The starting design was an 89-residue helical minibinder that lay with its second helix against the target, a bacterial carboxymuconolactone decarboxylase.

Target sequence: MVRIAPVEEPFPPKIEALFARMVPPGLPPLRVLRTIARNRQMAHAMSEWMGYELSTSLSVDLRAREIVIGRTCALCGCEYQWGLHMAVWSERARLTGEQMRSIAHGSSADPCWCEPRDRLLVELAEQLHRDSDVDDRLWGELAGHFDEGQVLDLLALCGWYHTVSFIVRAARVEPEPGLTRFADVAVP

Starting binder sequence: GLEKLIKMLKKLIKMLEKVIEKGGEEEVEKVQIIHTGIMLIIRRMEKIIKKGDPSEEDVKEAKELIKEFYDLLEDNKDYIEKIDNNAKN

The predicted pose of the binder on its target:
């Protein structure tokens, strides 16, 4: 049962102004956004990071972004956010079905992670979720692929999607139609 | 039908991706938001088509998706026209 009800139409003027910055005209705002909008000032602050992470100013490419986001959301059990990202960006991020399955249900040890860079990204999300830290070996290997600014973006992305996952799961945000489901990628 | 609409939406997606690769920060943000909306419309249409035996509720949803698509085009027509003109180049 939903714990924090999303805002509903008709939206108050300040909420409409918030959504105008974040949602294309003619499309309904996602339930996660309508839930976050219950705290309008927090939603505004969150929208600034969302704009940055979706922009070309983000220091890592789309594939790296989506690997760490997807793995973080899956580890948090947040099917809503994992499914949104897989539905919208997996094809452009060039994630194979096996990689999507591994992100949802597997681990960095799965053979579908042929490229060292990608395997390290999956492992990064796993260590951060388990330990809230990165051990010296993984840190050293990441430094071979990413500069300090890129590592900061990767750390921030993992942290941010824990925040998103907490909100979605604890508030019991209901899934959107059209999202990819964990079961959609479980079939061999 | 719905399959023809999906093909048209996928062509628009490819044009949006070109703008994402070449546009400035402001254009990329708006194009990404439009891209997200269209991808979710496409995924919903695909789920309806894959059923193969649509229910009355599926037909209602398909009509709503068609309306959402045309509303998206009208509300963003300046960006759509810009993208369409650039896609042939």
């Amino acid at each position: 049962m939903v714990r924090i009800a999303p805002v509903e139409e008709p939206f108050p003027p300040k909420i409409e102004a918030l959504f105008a910055r974040m949602v294309p005209p003619g499309l309904p705002p996602l339930r996660v956004l309508r839930t976050i909008a219950r705290n309008r000032q927090m939603a505004h602050a969150m929208s600034e990071w969302m704009g940055y992470e979706l922009s070309t100013s983000l220091s890592v490419d789309l594939r790296a972004r989506e690997i760490v986001i997807g793995r973080t959301c899956a580890l948090c059990g947040c099917e809503y956010q994992w499914g949104l990202h897989m539905a919208v960006w997996s094809e452009r991020a060039r994630l194979t079905g096996e990689q999507m399955r591994s992100i949802a249900h597997g681990s960095s040890a799965d053979p579908c992670w042929c490229e060292p860079r990608d395997r390290l990204l999956v492992e990064l999300a796993e260590q951060l979720h388990r330990d809230s830290d990165v051990d010296d070996r993984l840190w050293g290997e990441l430094a071979g692929h990413f500069d300090e600014g890129q590592v900061l973006d990767l750390l921030a992305l993992c942290g941010w999607y824990h925040t998103v996952s907490f909100i979605v799961r604890a508030a019991r945000v209901e899934p959107e139609p059209g999202l990819t489901r964990f079961a959609d990628v479980a079939v061999p | 039908g719905l399959e023809k609409l999906i093909k048209m939406l996928k062509k628009l997606i490819k044009m949006l991706e070109k703008v994402i690769e070449k546009g400035g920060e402001e254009e990329v943000e708006k194009v990404q938001i439009i891209h997200t909306g269209i991808m979710l419309i496409i995924r919903r249409m695909e789920k309806i088509i894959k059923k193969g035996d649509p229910s009355e509720e599926d037909v209602k949803e398909a009509k709503e998706l068609i309306k959402e698509f045309y509303d998206l085009l009208e509300d963003n027509k300046d960006y759509i026209e810009k993208i369409d003109n650039n896609a042939k180049n």

All structures and effects on binding described here were computed, and none was tested by experiment.

In the middle of helix 2, binder residues H35, T36, M39 and L40 gathered around the target's V88. Farther along, binder R43 formed a salt bridge with target E91 and a hydrogen bond to the backbone of A87. Helix 1 rested against the target's R92, while helix 3 met the target loop containing P25 and L27.

## Variant 1: R43→M, L72→I, N76→I

The binder substitutions R43→M, L72→I and N76→I were together predicted to impair binding. No reliable bound arrangement emerged, so the new contacts were unknown. Methionine cannot reproduce arginine's polar bonds to target E91 and A87, a plausible cost, although the changes near target L27 and P25 may also have mattered. The starting design remained the baseline, the design on which the next variant was built.

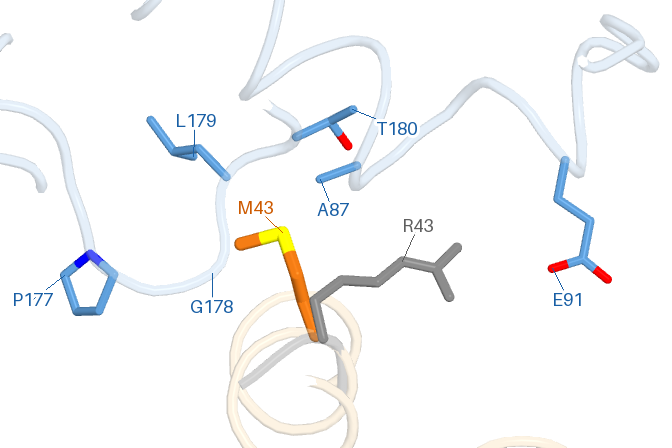
R43→M, overlaid on the earlier pose near target A87, E91 and G178, with the old side chain gray, the new one orange and target residues blue. Here and below, any dashes link polar atoms that lie close in one sampled model; the text counts only contacts that most of the models share.

## Variant 2: E17→D, T36→I

Predicted affinity increased with E17→D and T36→I. Threonine had touched the target's V88, whereas isoleucine reached W89 as well, placing a larger, nonpolar side chain against two hydrophobic residues. D17 formed a salt bridge with target R92, against which glutamate had only rested, and binder Q32 gained a hydrogen bond to the same arginine. Either substitution could have supplied the benefit, and both entered the baseline.

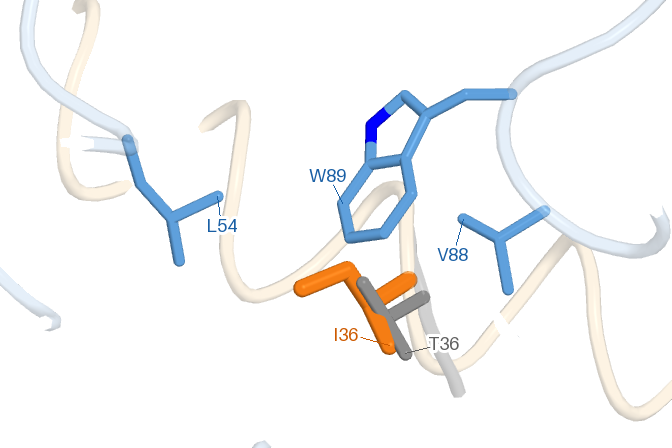
T36→I beside target L54, V88 and W89.

## Variant 3: I20→K, I36→V, L72→I

Combining I20→K, I36→V and L72→I sharply decreased predicted affinity, and the variant was discarded. It could not be placed on the target with confidence. Valine may have been too short to span target V88 and W89, and lysine may have been repelled by target R92, which I20 had grazed. Binder L72 had made only slight contact in this baseline.

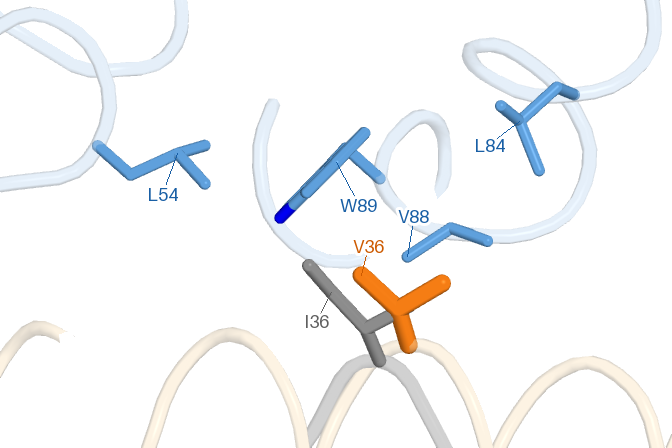
I36→V among target L54, L84, V88 and W89.

## Variant 4: I20→H, R43→E

The pair I20→H and R43→E was predicted to impair binding severely, so the baseline stood. With no dependable model of the complex, the explanation rested on the old contacts. Glutamate put a negative charge where arginine had paired with target E91, probably turning attraction into repulsion. The effect of histidine near target R92 could not be separated.

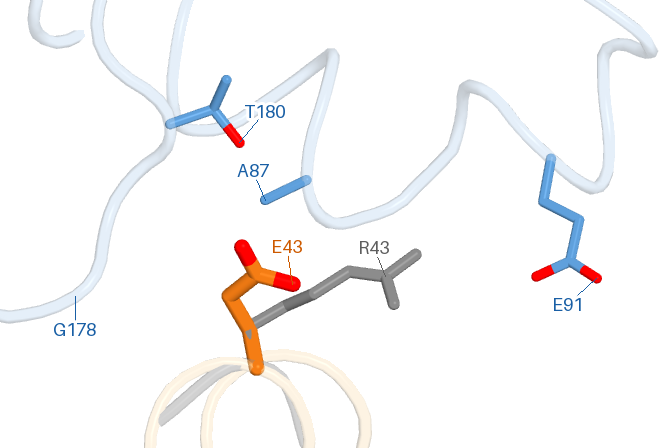
R43→E near target A87, E91 and G178.

## Variant 5: I34→L, D75→K

Together, I34→L and D75→K were predicted to improve binding. Leucine brushed the target's P24, where isoleucine had lacked a consistent contact. Lysine stayed against target P25 but gave up aspartate's hydrogen bond to the G26 backbone. Elsewhere, binder Q32 exchanged its bond to target R92 for packing against L54. These small trades did not clearly explain the gain. Both substitutions were carried forward.

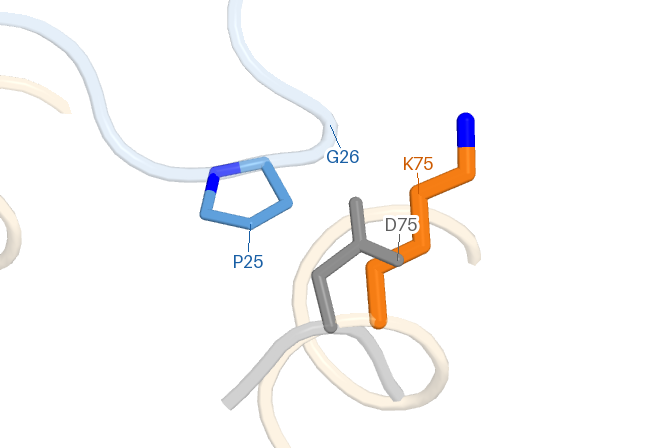
D75→K beside target P25 and G26.

## Variant 6: R43→L, L72→M

A large decrease in predicted affinity followed R43→L and L72→M, and neither was kept. Methionine preserved the contact with target L27. Leucine at 43 still touched target A87 but lost the backbone hydrogen bond, the E91 salt bridge and the G178 contact. Binder L40 also parted from target V88, and binder K47 from G178 and L179. This pattern suggested that arginine's length and charged tip secured that end of helix 2.

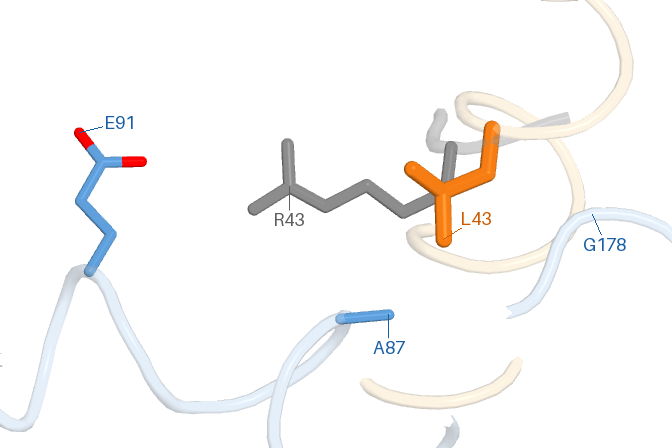
R43→L with target A87, E91 and G178.

## Variant 7: Q32→S, I33→K

With Q32→S and I33→K, predicted affinity was essentially unchanged. The shorter serine still touched target L54 but no longer bonded to its backbone. Lysine gave up target V23, kept M22 and P24, and added a hydrogen bond to the R21 backbone, illustrating how its hydrocarbon stem can pack while its tip makes a polar bond. Gains and losses may have cancelled, and the baseline was retained.

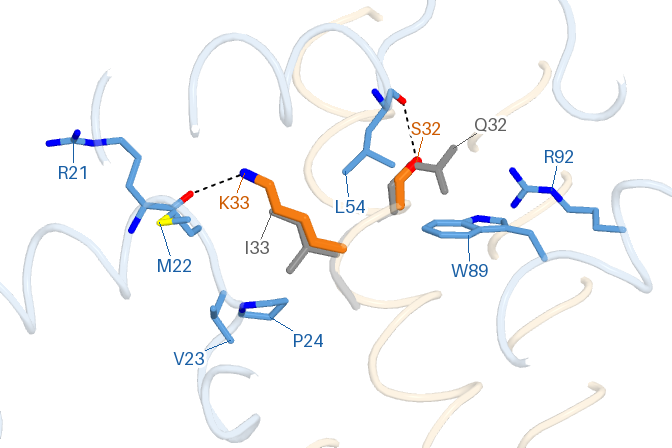
I33→K and Q32→S near target R21, M22, P24 and L54.

## Variant 8: I36→T, I41→T

Introducing I36→T and I41→T was predicted to impair binding, and both were rejected. Threonine at 36 kept target V88 but lost W89, reversing the contact gained in variant 2. Position 41 lost a glancing contact with target L27, and binder K47 stopped packing against target G178. The result supported a preference for isoleucine at 36, though that position was never changed alone.

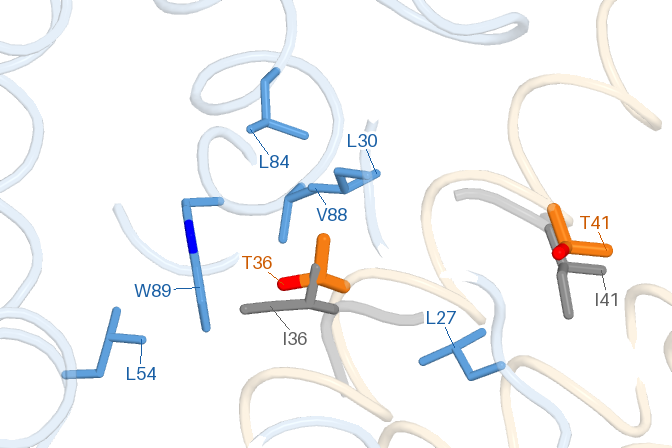
I36→T and I41→T with target L27, V88 and W89.

## Variant 9: E29→K, I33→K, E68→Q

The combination of E29→K, I33→K and E68→Q increased predicted affinity and became the baseline. Glutamine settled against target P28, where glutamate had made no lasting contact, and binder L40 gained target L30. In contrast, K33 kept only target M22, and position 29 lost its light touch on target G51. A neutral side chain at 68 may have suited the largely nonpolar loop better, but the three contributions could not be separated.

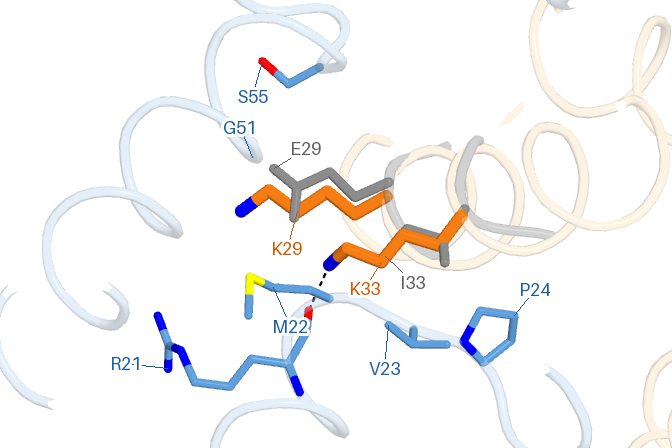
I33→K and E29→K near target M22, P24, G51 and S55.

## Variant 10: H35→Y, E61→F

H35→Y and E61→F were predicted to improve binding greatly, and both were adopted. Histidine had only skimmed the target's V88 and R92. Tyrosine packed against both and against W89, and it hydrogen-bonded to the V88 backbone, a combination suited to an aromatic ring tipped with a hydroxyl. F61 had no consistent partner, so the contacts pointed toward tyrosine without isolating its effect.

The binder also shifted, bringing its L12, M15 and K29 against target L27, P25 and G51, respectively. In exchange, it gave up the D17 salt bridge, the Q32 bond to target L54 and the I41 contact with target L27.

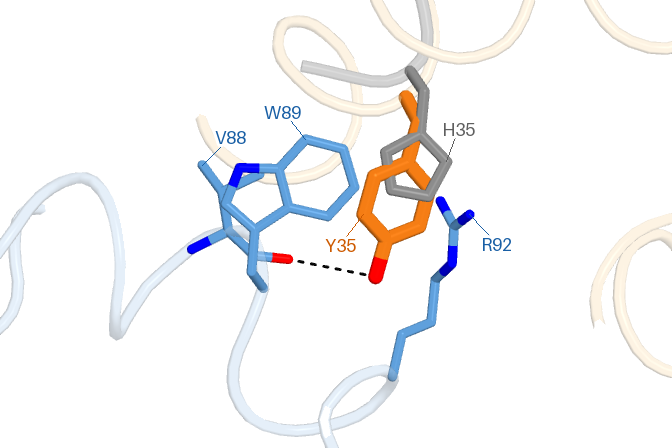
H35→Y beside target V88, W89 and R92.

## Variant 11: K29→E, Y70→K

Predicted affinity held about level after K29→E and Y70→K, leaving the baseline in place. Glutamate kept the contact with target G51 but lost S55, while lysine lost tyrosine's packing and hydrogen bond with target E91. Apparently neither a positive charge at 29 nor this second link to E91 was essential.

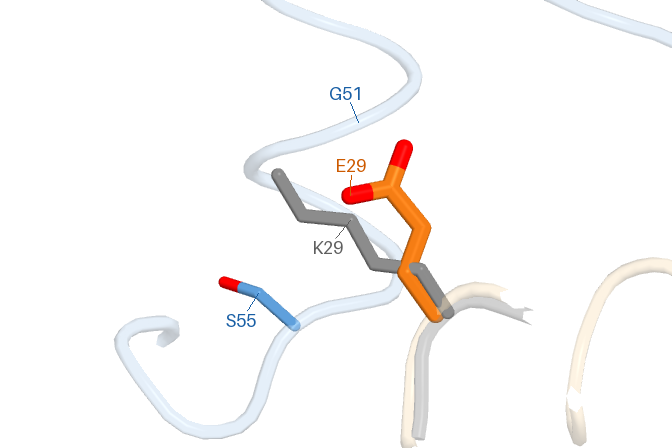
K29→E beside target G51 and S55.

## Variant 12: R44→Y, K47→L

R44→Y and K47→L made no appreciable difference to predicted affinity and were not retained. Tyrosine lay against target P177 as arginine had, and leucine stayed against target G178 but lost the hydrogen bond to the L179 backbone. Unlike neighboring R43, these two binder residues seemed able to serve without a charge.

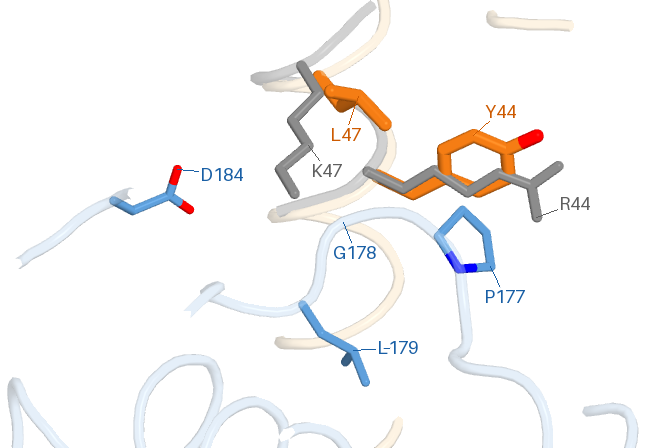
K47→L and R44→Y along target P177, G178 and L179.

## Variant 13: G37→F, N86→T

Predicted affinity decreased steeply with G37→F and N86→T, and the variant was set aside. Glycine had scarcely reached target L27, whereas phenylalanine packed against V23, P24 and L27. The binder moved, however, and its L12, M15 and K29 lost the contacts acquired in variant 10, although earlier links to target R92 and S57 returned. Threonine also lost asparagine's packing and hydrogen bond with target T56. The bulky ring may have wedged the binder out of position, with the loss at 86 a possible further cost.

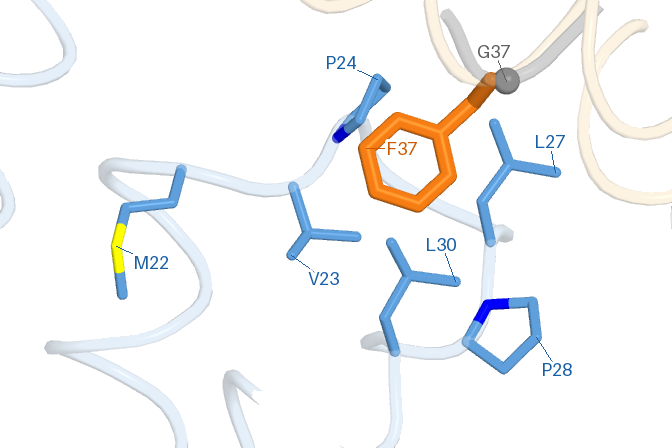
G37→F among target V23, P24 and L27.

## Variant 14: E25→D, N86→K

The substitutions E25→D and N86→K left predicted affinity much the same, and the baseline was kept. Both positions lost hydrogen bonds to target T56, but lysine's long side chain lay against T56 and L58, perhaps compensating. Losing the N86 hydrogen bond was therefore unlikely, by itself, to explain variant 13.

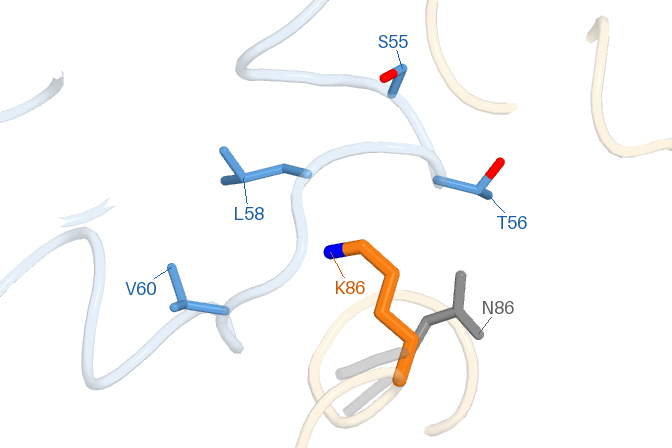
N86→K near target T56 and L58.

## Variant 15: M15→I, M39→R, L40→V

Taken together, M15→I, M39→R and L40→V were predicted to impair binding, and none was adopted. Arginine kept target V88 and added a salt bridge with E91. Valine, however, only grazed target L84, V88 and L179, where leucine had packed against L30, L84 and V88, and isoleucine at 15 lost target P25. The binder shifted, regaining some earlier contacts but losing others at its L12, K29 and Q32. The lost packing probably outweighed the added polar bonds.

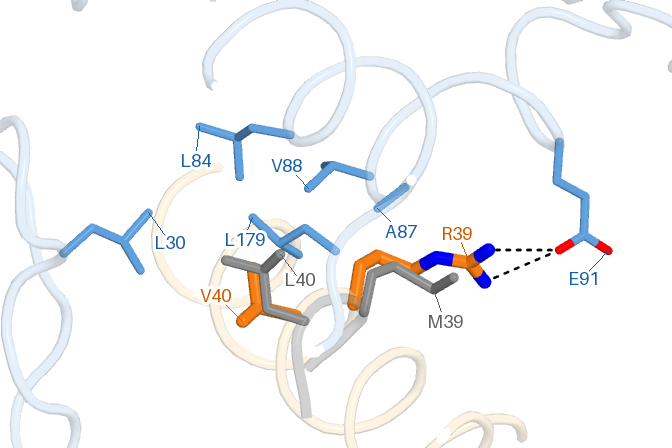
L40→V and M39→R with target L30, L84, V88 and E91.

## The resulting design

The best design was variant 10, with a predicted affinity far above that of the start. It carried E17→D, E29→K, I33→K, I34→L, H35→Y, T36→I, E61→F, E68→Q and D75→K.

Final binder sequence: GLEKLIKMLKKLIKMLDKVIEKGGEEEVKKVQKLYIGIMLIIRRMEKIIKKGDPSEEDVKFAKELIKQFYDLLEKNKDYIEKIDNNAKN

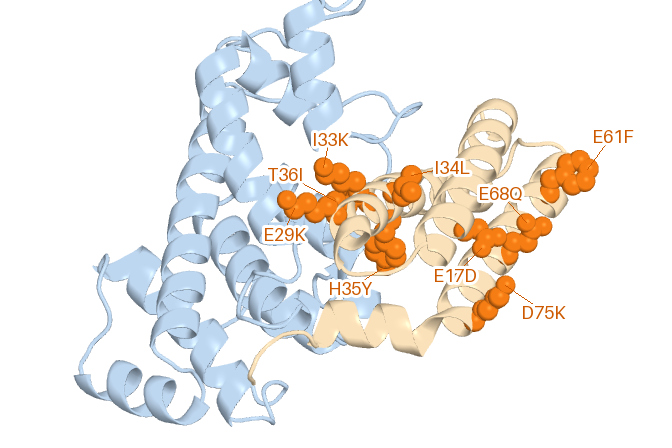
The final complex, with the target pale blue, the binder pale orange and side chains that differ from the start as orange spheres.

The predictions favored a binder whose second helix covered the target's hydrophobic patch around V88 and W89, with tyrosine at 35, isoleucine at 36 and a nonpolar side chain of leucine's reach at 40. Beside this patch, they favored arginine at 43, which engaged both target E91 and the A87 backbone. Binder L12 and M15 added nonpolar contacts with target L27 and P25. Because substitutions always came in groups, these preferences remained inferences.

Binder positions 25, 29, 44, 47 and 70 tolerated the alternatives tried, as did 86 when lysine preserved its packing. The changes to avoid, according to the predictions, were a neutral or acidic residue at 43, a smaller or more polar one at 36, a shorter one at 40, and a bulky ring in place of glycine at 37.